Changing a minibinder against a DUF934 protein, round by round

The binder covered a mixed surface on a DUF934 domain-containing protein from Rhodocyclales. Short helices and the loops beside them presented aromatic rings and leucines, interspersed with acidic and basic side chains.

Target sequence, possibly one domain of the protein: MAPLIDQHGLVRSDPWRCIGSAEELDEACKADNQHLILSVSLWQAYGQRLRERDHSVGVWLGPEDEPEQLAPVLASLPIIAVQFTTFTDGRGYSLGRILRERMGYAGEMRAVGDILRDQIYLLHKCGFSSFALRADQSPEEAVAALKDFSWSPLVGRQTGN

Starting binder, 77 residues: MYEKIKKKFKLVKKNNKGNIAKQLRQLKKIAKKYGIKKLAKLINSILKRYEKGKYSDDFVYDLVDILIEKGVSDFKV

All structures were modelled, and every effect on binding was a computed judgment of the predicted interface, with nothing measured. Each round altered the template, meaning the best design so far. Residues numbered above 77 belong to the target, and the others to the binder.

At the start, the binder's third helix laid Leu42 on the target's Tyr121 and Ile46 on Leu122, while Lys38 and Arg49 formed salt bridges with Asp148 and Asp118. In the fourth helix, Phe59 rested on Gly90 and Tyr93, Asp62 paired with Arg97, Leu63 touched Leu122, and Ile66 met Lys125. Asp74 and Phe75 gathered around the target's Tyr121.

Round 1 put arginine in place of Tyr55, in the loop between those helices. The design scored about level with the template, which was kept. The tyrosine had only grazed the target's Phe87 and Thr88, and the arginine grazed Thr88, so little contact was at stake in this model.

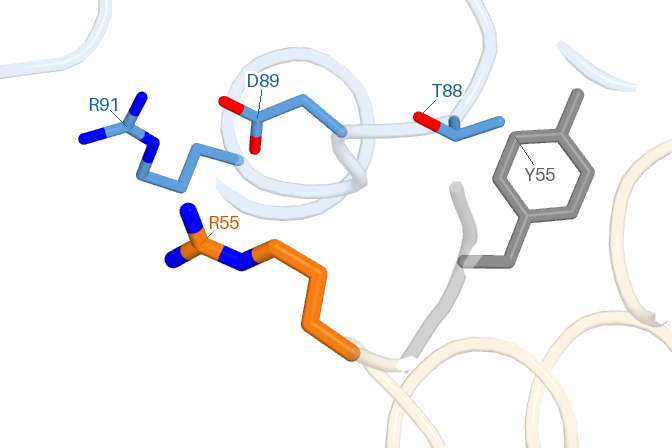
Arginine in place of Tyr55 near the target's Thr88, Asp89 and Arg91, with the old binder laid onto the new pose, the old side chain gray, the new one orange and target residues blue. Only one of the repeated predictions is pictured each time, with dashes for its possible hydrogen bonds; the description keeps to bonds found in a majority of the models.

Round 2 combined tyrosine in place of Arg49 with aspartate in place of Lys70, and came out far ahead in the prediction. Position 49, in the third helix, traded its salt bridge with the target's Asp118 for packing against Phe87. In the fourth helix, Lys70 had hardly reached Tyr121, whereas the aspartate lay against Lys125 and formed a salt bridge with it. Pairing ring with ring and acid with base could both have helped, though their shares could not be separated. This design became the template.

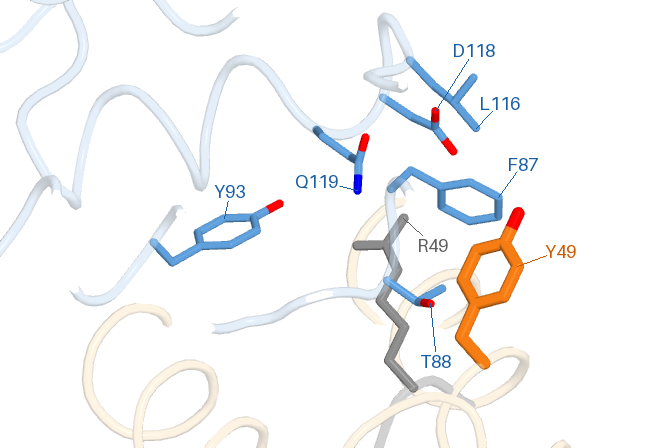
Tyrosine in place of Arg49, with the target's Phe87, Leu116 and Asp118.

Round 3 brought tyrosine in place of Lys37, alanine in place of Lys54, leucine in place of Phe59 and phenylalanine in place of Leu63. It scored above the template. Phe63 kept the contact with the target's Leu122 and also reached Tyr93, while Leu59 still covered Gly90 and Tyr93. Ala54 largely let go of Thr88, and position 37 made no lasting contact with either side chain. Nearby, Tyr55 settled on Phe87 and Ile66 on Tyr121 and Leu122, although Leu42 left Leu122. Moving the ring along the fourth helix may have improved the fit, but no change was tested alone. All four were carried forward.

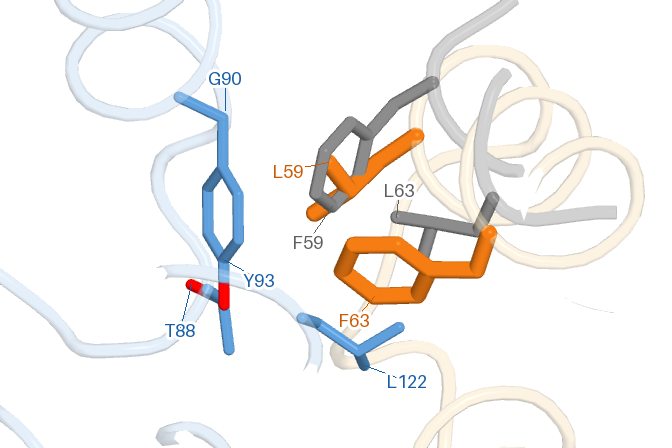
Leucine in place of Phe59 and phenylalanine in place of Leu63, with the target's Gly90, Tyr93 and Leu122.

In round 4, phenylalanine in place of both Tyr55 and Leu59, glutamate in place of Asp62 and leucine in place of Phe63 left the design far behind in the prediction. Without a hydroxyl, position 55 lost a hydrogen bond to the target's Gln119, and it also left Phe87. Glu62 only brushed Ser94 and Arg97, giving up the salt bridge, and Leu63 fell short of Tyr93. Phe59 packed much as leucine had. Ala54 gained a hold on Thr88, but Ser45 lost its hydrogen bond to Asp118. Any of these losses might have mattered, and the template stayed.

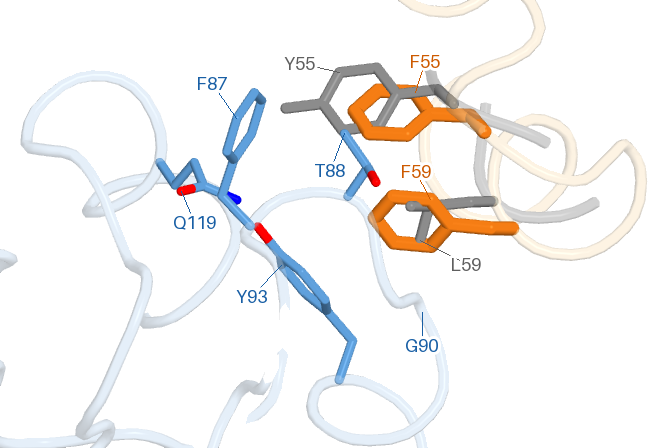
Phenylalanine in place of Leu59 and Tyr55, with the target's Phe87, Thr88, Tyr93 and Gln119.

Round 5 tried leucine in place of Asp62, which scored above the template. The salt bridge to the target's Arg97 gave way to packing on both Arg97 and Tyr93. Tyr49 also gained Leu116, while Leu59 slipped off Gly90. Arginine has a hydrocarbon stem beneath its charged tip, and covering that stem along with the neighbouring ring was apparently worth more than an ion pair. Leu62 joined the template.

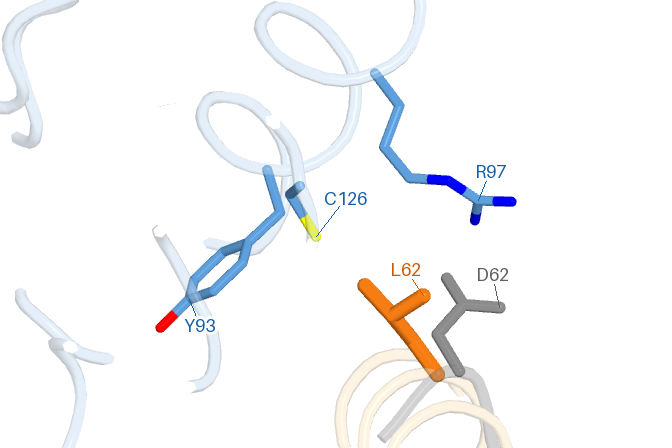
Leucine in place of Asp62, with the target's Tyr93, Arg97 and Cys126.

Round 6, with leucine in place of Phe75 and tyrosine in place of Lys76, came out behind in the prediction and was not kept. Both changes lay in the binder's tail. Leu75 held the target's Tyr121 and Phe149 but missed Asp148, and Tyr76 made no steady contact where Lys76 had shared a backbone hydrogen bond with Asp148. Although Leu42 regained Leu122, the tail's looser hold on Asp148 was a plausible cost.

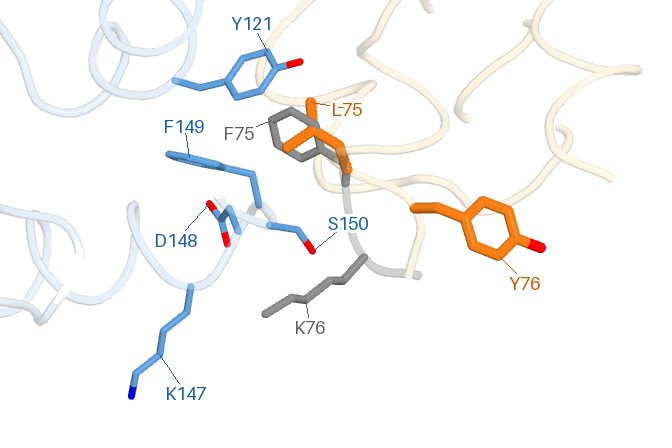
Leucine in place of Phe75 and tyrosine in place of Lys76, with the target's Tyr121, Asp148 and Phe149.

Methionine in place of Ile46, in round 7, scored below the template and was dropped. Both side chains lay against the target's Leu122 from the third helix, and Leu59 regained Gly90, so the contacts did not explain the result. The stiffer, branched isoleucine may simply have fitted better.

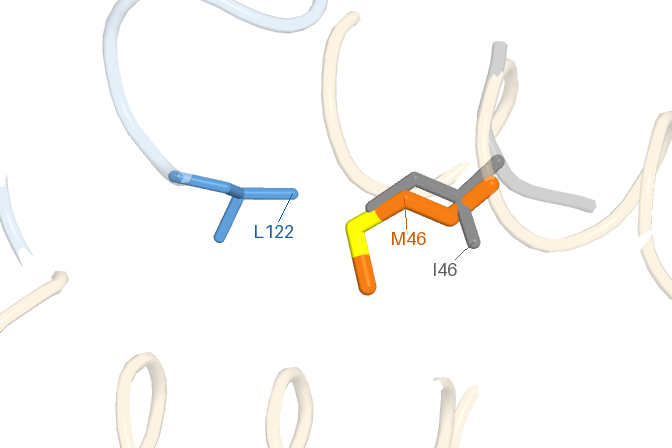
Methionine in place of Ile46, with the target's Leu122.

Round 8 put methionine in place of Phe75 and came out even in the prediction. Methionine reached the same target residues as the ring, Tyr121, Asp148 and Phe149, suggesting that a long nonpolar side chain could serve here without being aromatic. The template kept Phe75.

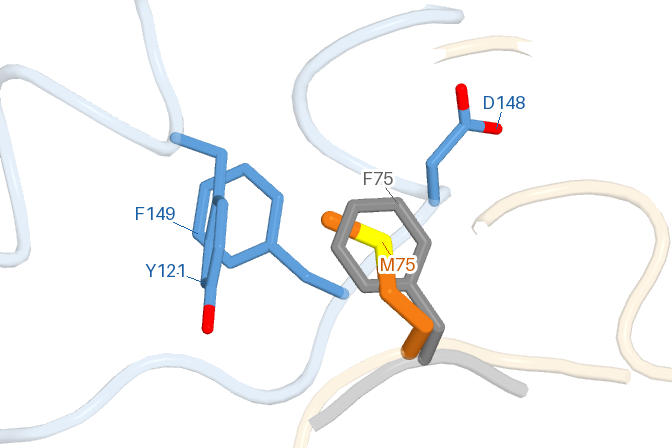
Methionine in place of Phe75, with the target's Tyr121, Asp148 and Phe149.

Round 9 took alanine in place of Lys38, isoleucine in place of Leu62, leucine in place of Phe63 and methionine in place of Phe75. The result scored far below the template and was set aside. Ile62 and Leu63 kept the target's Arg97 and Leu122 respectively, but both lost Tyr93. Ala38 still touched Asp148, which Met75 now missed. Tyr49, Tyr55 and Ile66 also shed contacts, while Leu42, Ala54 and Leu59 gained some. Since Met75 had been harmless alone, uncovering Tyr93 seemed a likelier cause.

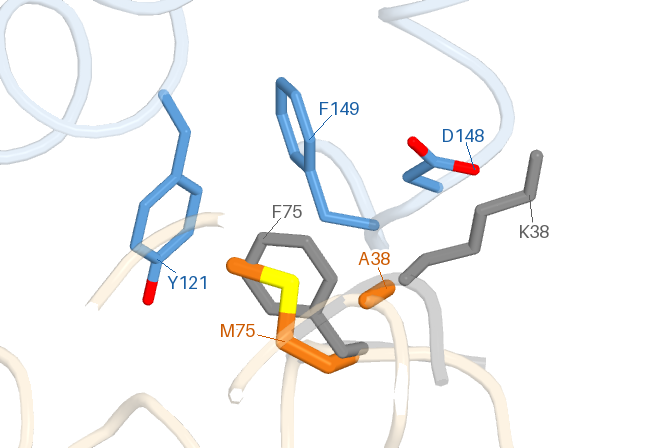
Methionine in place of Phe75 and alanine in place of Lys38, with the target's Tyr121, Asp148 and Phe149.

With glutamate in place of Tyr55, round 10 fell far behind in the prediction, and the template stood. The tyrosine had packed on the target's Phe87 and Thr88 and hydrogen-bonded to Gln119. Glutamate instead lay against Asp89, bringing like charges together. Ser45, Tyr49 and Leu62 lost contacts too. Both repulsion and lost packing probably contributed. Arginine had been tolerated here in round 1, but it carried the opposite charge and replaced a tyrosine that was then scarcely engaged.

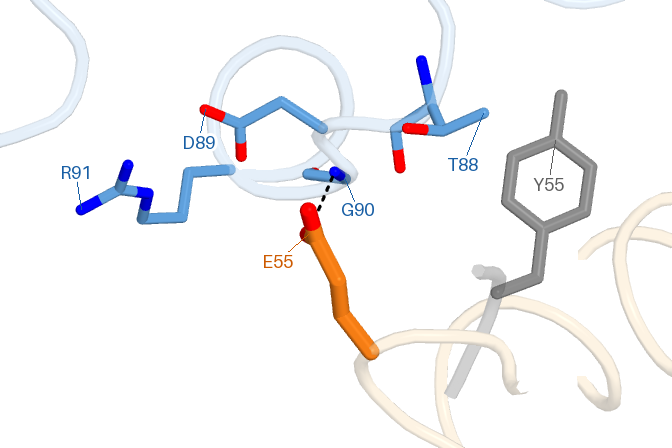
Glutamate in place of Tyr55 near the target's Thr88, Asp89 and Arg91, with the old binder laid onto the new pose.

Round 11 tested alanine in place of Lys38 alone, and it scored on a par with the template. Both residues touched the target's Asp148, and the lysine's original salt bridge was already absent from the template, so its charge appeared to add little. This pointed further toward positions 62 and 63 as the source of the drop in round 9. Lys38 remained.

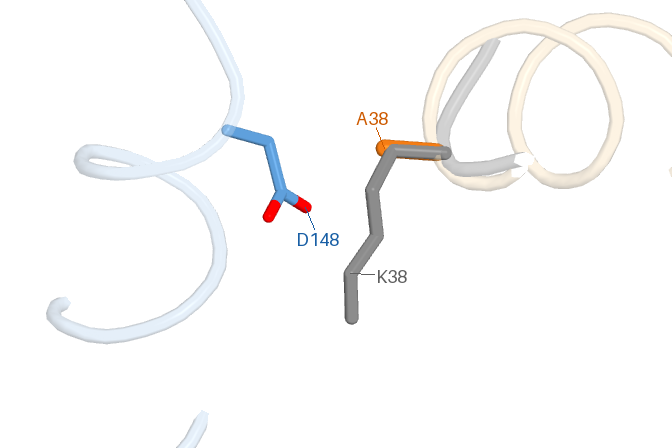
Alanine in place of Lys38, with the target's Asp148.

Round 12 paired arginine in place of Leu59 with lysine in place of Gly71, and scored far below the template. Leu59 had rested on the target's Thr88 and Tyr93, whereas arginine met only Gly90. Position 71 merely skimmed Tyr121 before and after. Glu69 found a salt bridge to Arg97, but Asp70 lost its own to Lys125, Tyr55 lost its bond to Gln119, and Ile66 left Tyr121. A charge in the nonpolar patch may have unsettled the fourth helix, though the lysine could have contributed. Neither change was kept.

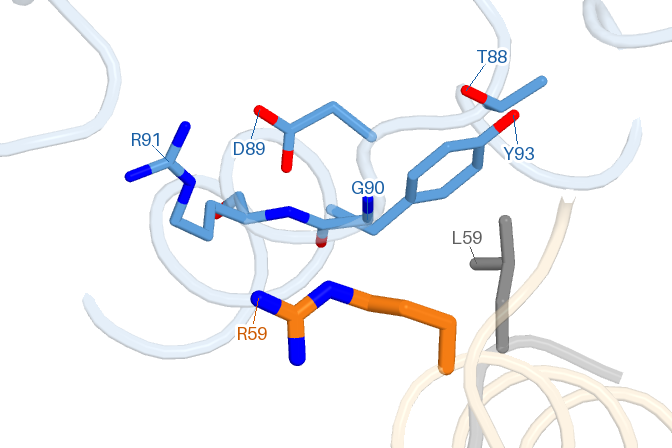
Arginine in place of Leu59, with the target's Thr88, Gly90 and Tyr93.

In round 13, aspartate in place of Tyr55 came out far behind in the prediction and was discarded. The short acid only grazed the target's Asp89 and Gly90, replacing none of the tyrosine's contacts with Phe87, Thr88 and Gln119. Tyr49 also lost Leu116. As with glutamate, an acid seemed a poor substitute for a packed ring beside an acidic target residue.

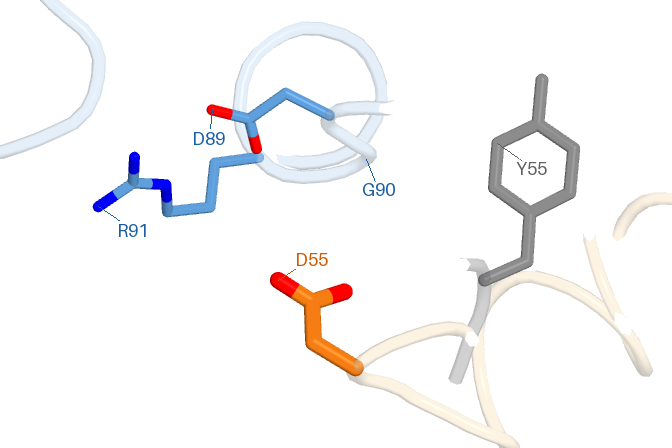
Aspartate in place of Tyr55 near the target's Asp89, Gly90 and Arg91, with the old binder laid onto the new pose.

Round 14 introduced isoleucine in place of Leu42, phenylalanine in place of both Leu59 and Leu62, and leucine in place of Phe63. It scored far below the template, which was retained. Ile42 stayed on the target's Tyr121, Phe59 moved from Thr88 to Gly90 while holding Tyr93, and Phe62 added Cys126 to the leucine's contacts. Tyr49 gained a hydrogen bond to Asp118, but Leu63 again missed Tyr93 and Ile66 left Tyr121. The contacts gave no clear account of so large a drop, although rounds 4 and 9 had also removed Phe63.

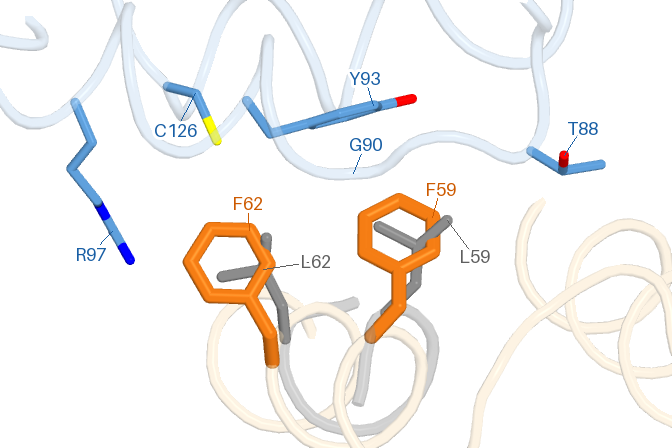
Phenylalanine in place of Leu62 and Leu59, with the target's Gly90, Tyr93, Arg97 and Cys126.

Isoleucine in place of Ala54 came out neither ahead nor behind in the prediction in round 15. The larger loop residue packed on the target's Phe87, which alanine had only brushed, but Tyr49 lost Leu116. The gain and loss may have cancelled, and Ala54 stayed.

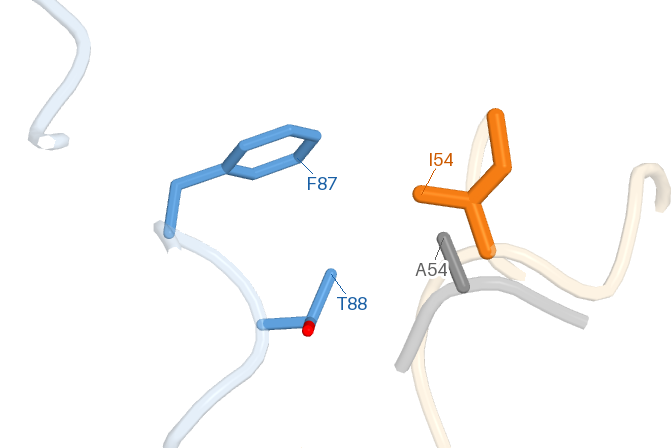
Isoleucine in place of Ala54, with the target's Phe87 and Thr88.

Round 16 used aspartate in place of Leu62, valine in place of Phe63, histidine in place of Asp74 and leucine in place of Phe75. It landed far behind in the prediction, with the binder shifted on the target. Asp62 recovered the salt bridge to Arg97, but positions 62 and 63 both left Tyr93. His74 kept its packing on Tyr121 and backbone bond to Ser150, yet lost the hydrogen bond to Tyr121 and the salt bridge to Lys125. Leu75 held only Phe149, and Tyr55 came off Phe87 and Thr88. New bonds from Lys48 and Tyr49 to Asp118 evidently did not compensate, and the template was unchanged.

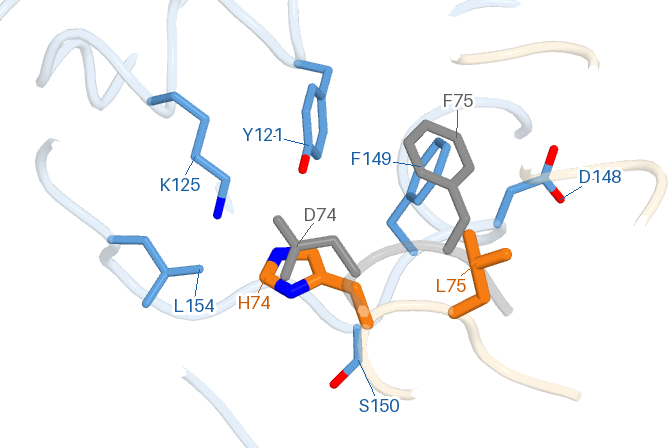
Histidine in place of Asp74 and leucine in place of Phe75, with the target's Tyr121, Lys125, Phe149 and Ser150.

Round 17 combined tryptophan in place of Tyr49, tyrosine in place of Ala54, valine in place of Ile66 and serine in place of Asp70. The design scored far below the template and was not adopted. The binder took a different pose, with Trp49 on the target's Gly90 and Arg91 instead of Phe87 and Leu116, and Tyr54 also on Arg91. Val66 kept the isoleucine's partners, while Ser70 touched Tyr121 and could not supply the salt bridge to Lys125. Extra bulk or the lost charge pair might have displaced the binder, but the rearrangement obscured individual effects.

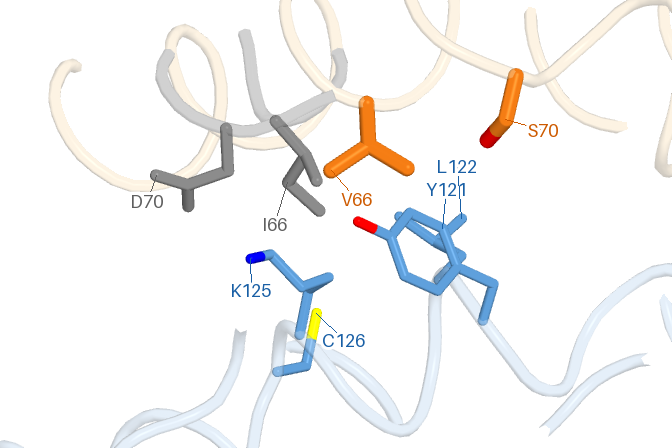
Valine in place of Ile66 and serine in place of Asp70, with the target's Tyr121, Leu122 and Lys125.

Round 18 put glutamate in place of Lys38 and scored about the same as the template, which was kept. Glutamate touched the target's Asp148 as lysine had, despite their like charges. Together with the alanine result, this suggested a forgiving position, perhaps because water could screen the charges there.

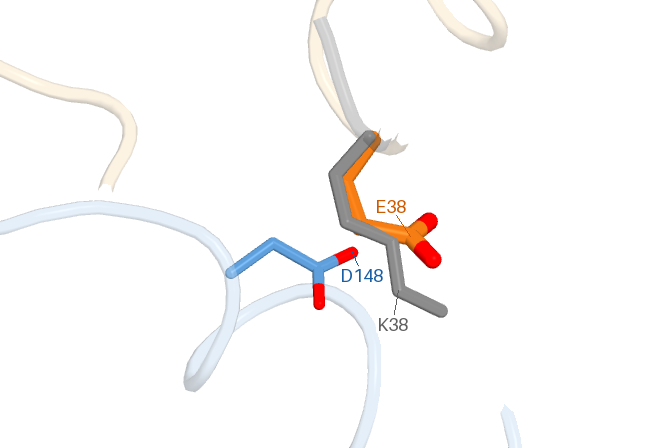
Glutamate in place of Lys38, with the target's Asp148.

The best design overall was the one from round 5, carrying Tyr37, Tyr49, Ala54, Leu59, Leu62, Phe63 and Asp70. It came out far ahead of the starting binder in the prediction, and its interface was modelled with confidence.

Final binder: MYEKIKKKFKLVKKNNKGNIAKQLRQLKKIAKKYGIYKLAKLINSILKYYEKGAYSDDLVYLFVDILIEDGVSDFKV

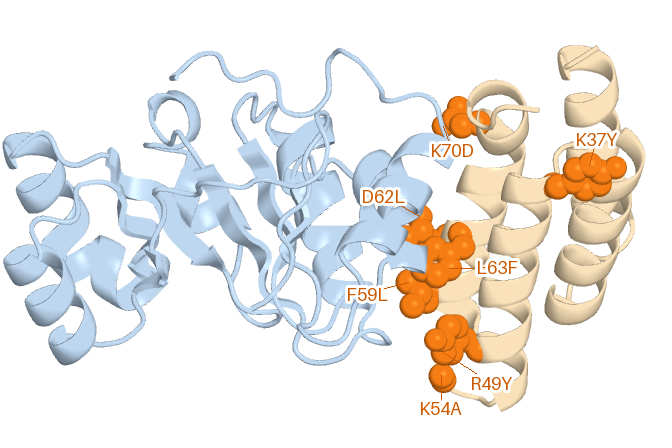
The whole final complex, with the target pale blue, the binder pale orange and the side chains that differ from the start as orange spheres.

For this target, the predictions favored a nonpolar centre over Tyr93, Tyr121 and Leu122, supplied by the binder's Leu42, Ile46, Leu59, Leu62, Phe63 and Ile66. Single changes supported leucine over aspartate at 62 and isoleucine over methionine at 46. The case for a ring at 63 was consistent but rested on combined changes. Beside the target's Phe87, the favored design placed tyrosines at 49 and 55, the latter also bonding to Gln119, with Ser45 bonding to Asp118 nearby. At the other end it set acids at 70 and 74 against Lys125, used a long nonpolar side chain at 75, either phenylalanine or methionine, and made backbone bonds to Ser150 and Asp148. Positions 38 and 54 allowed some freedom. The predictions argued most directly against an acid at 55 and, less cleanly, against combinations that put a charge at 59, uncovered the target's Tyr93, removed an acid facing Lys125 or loosened the tail from Asp148.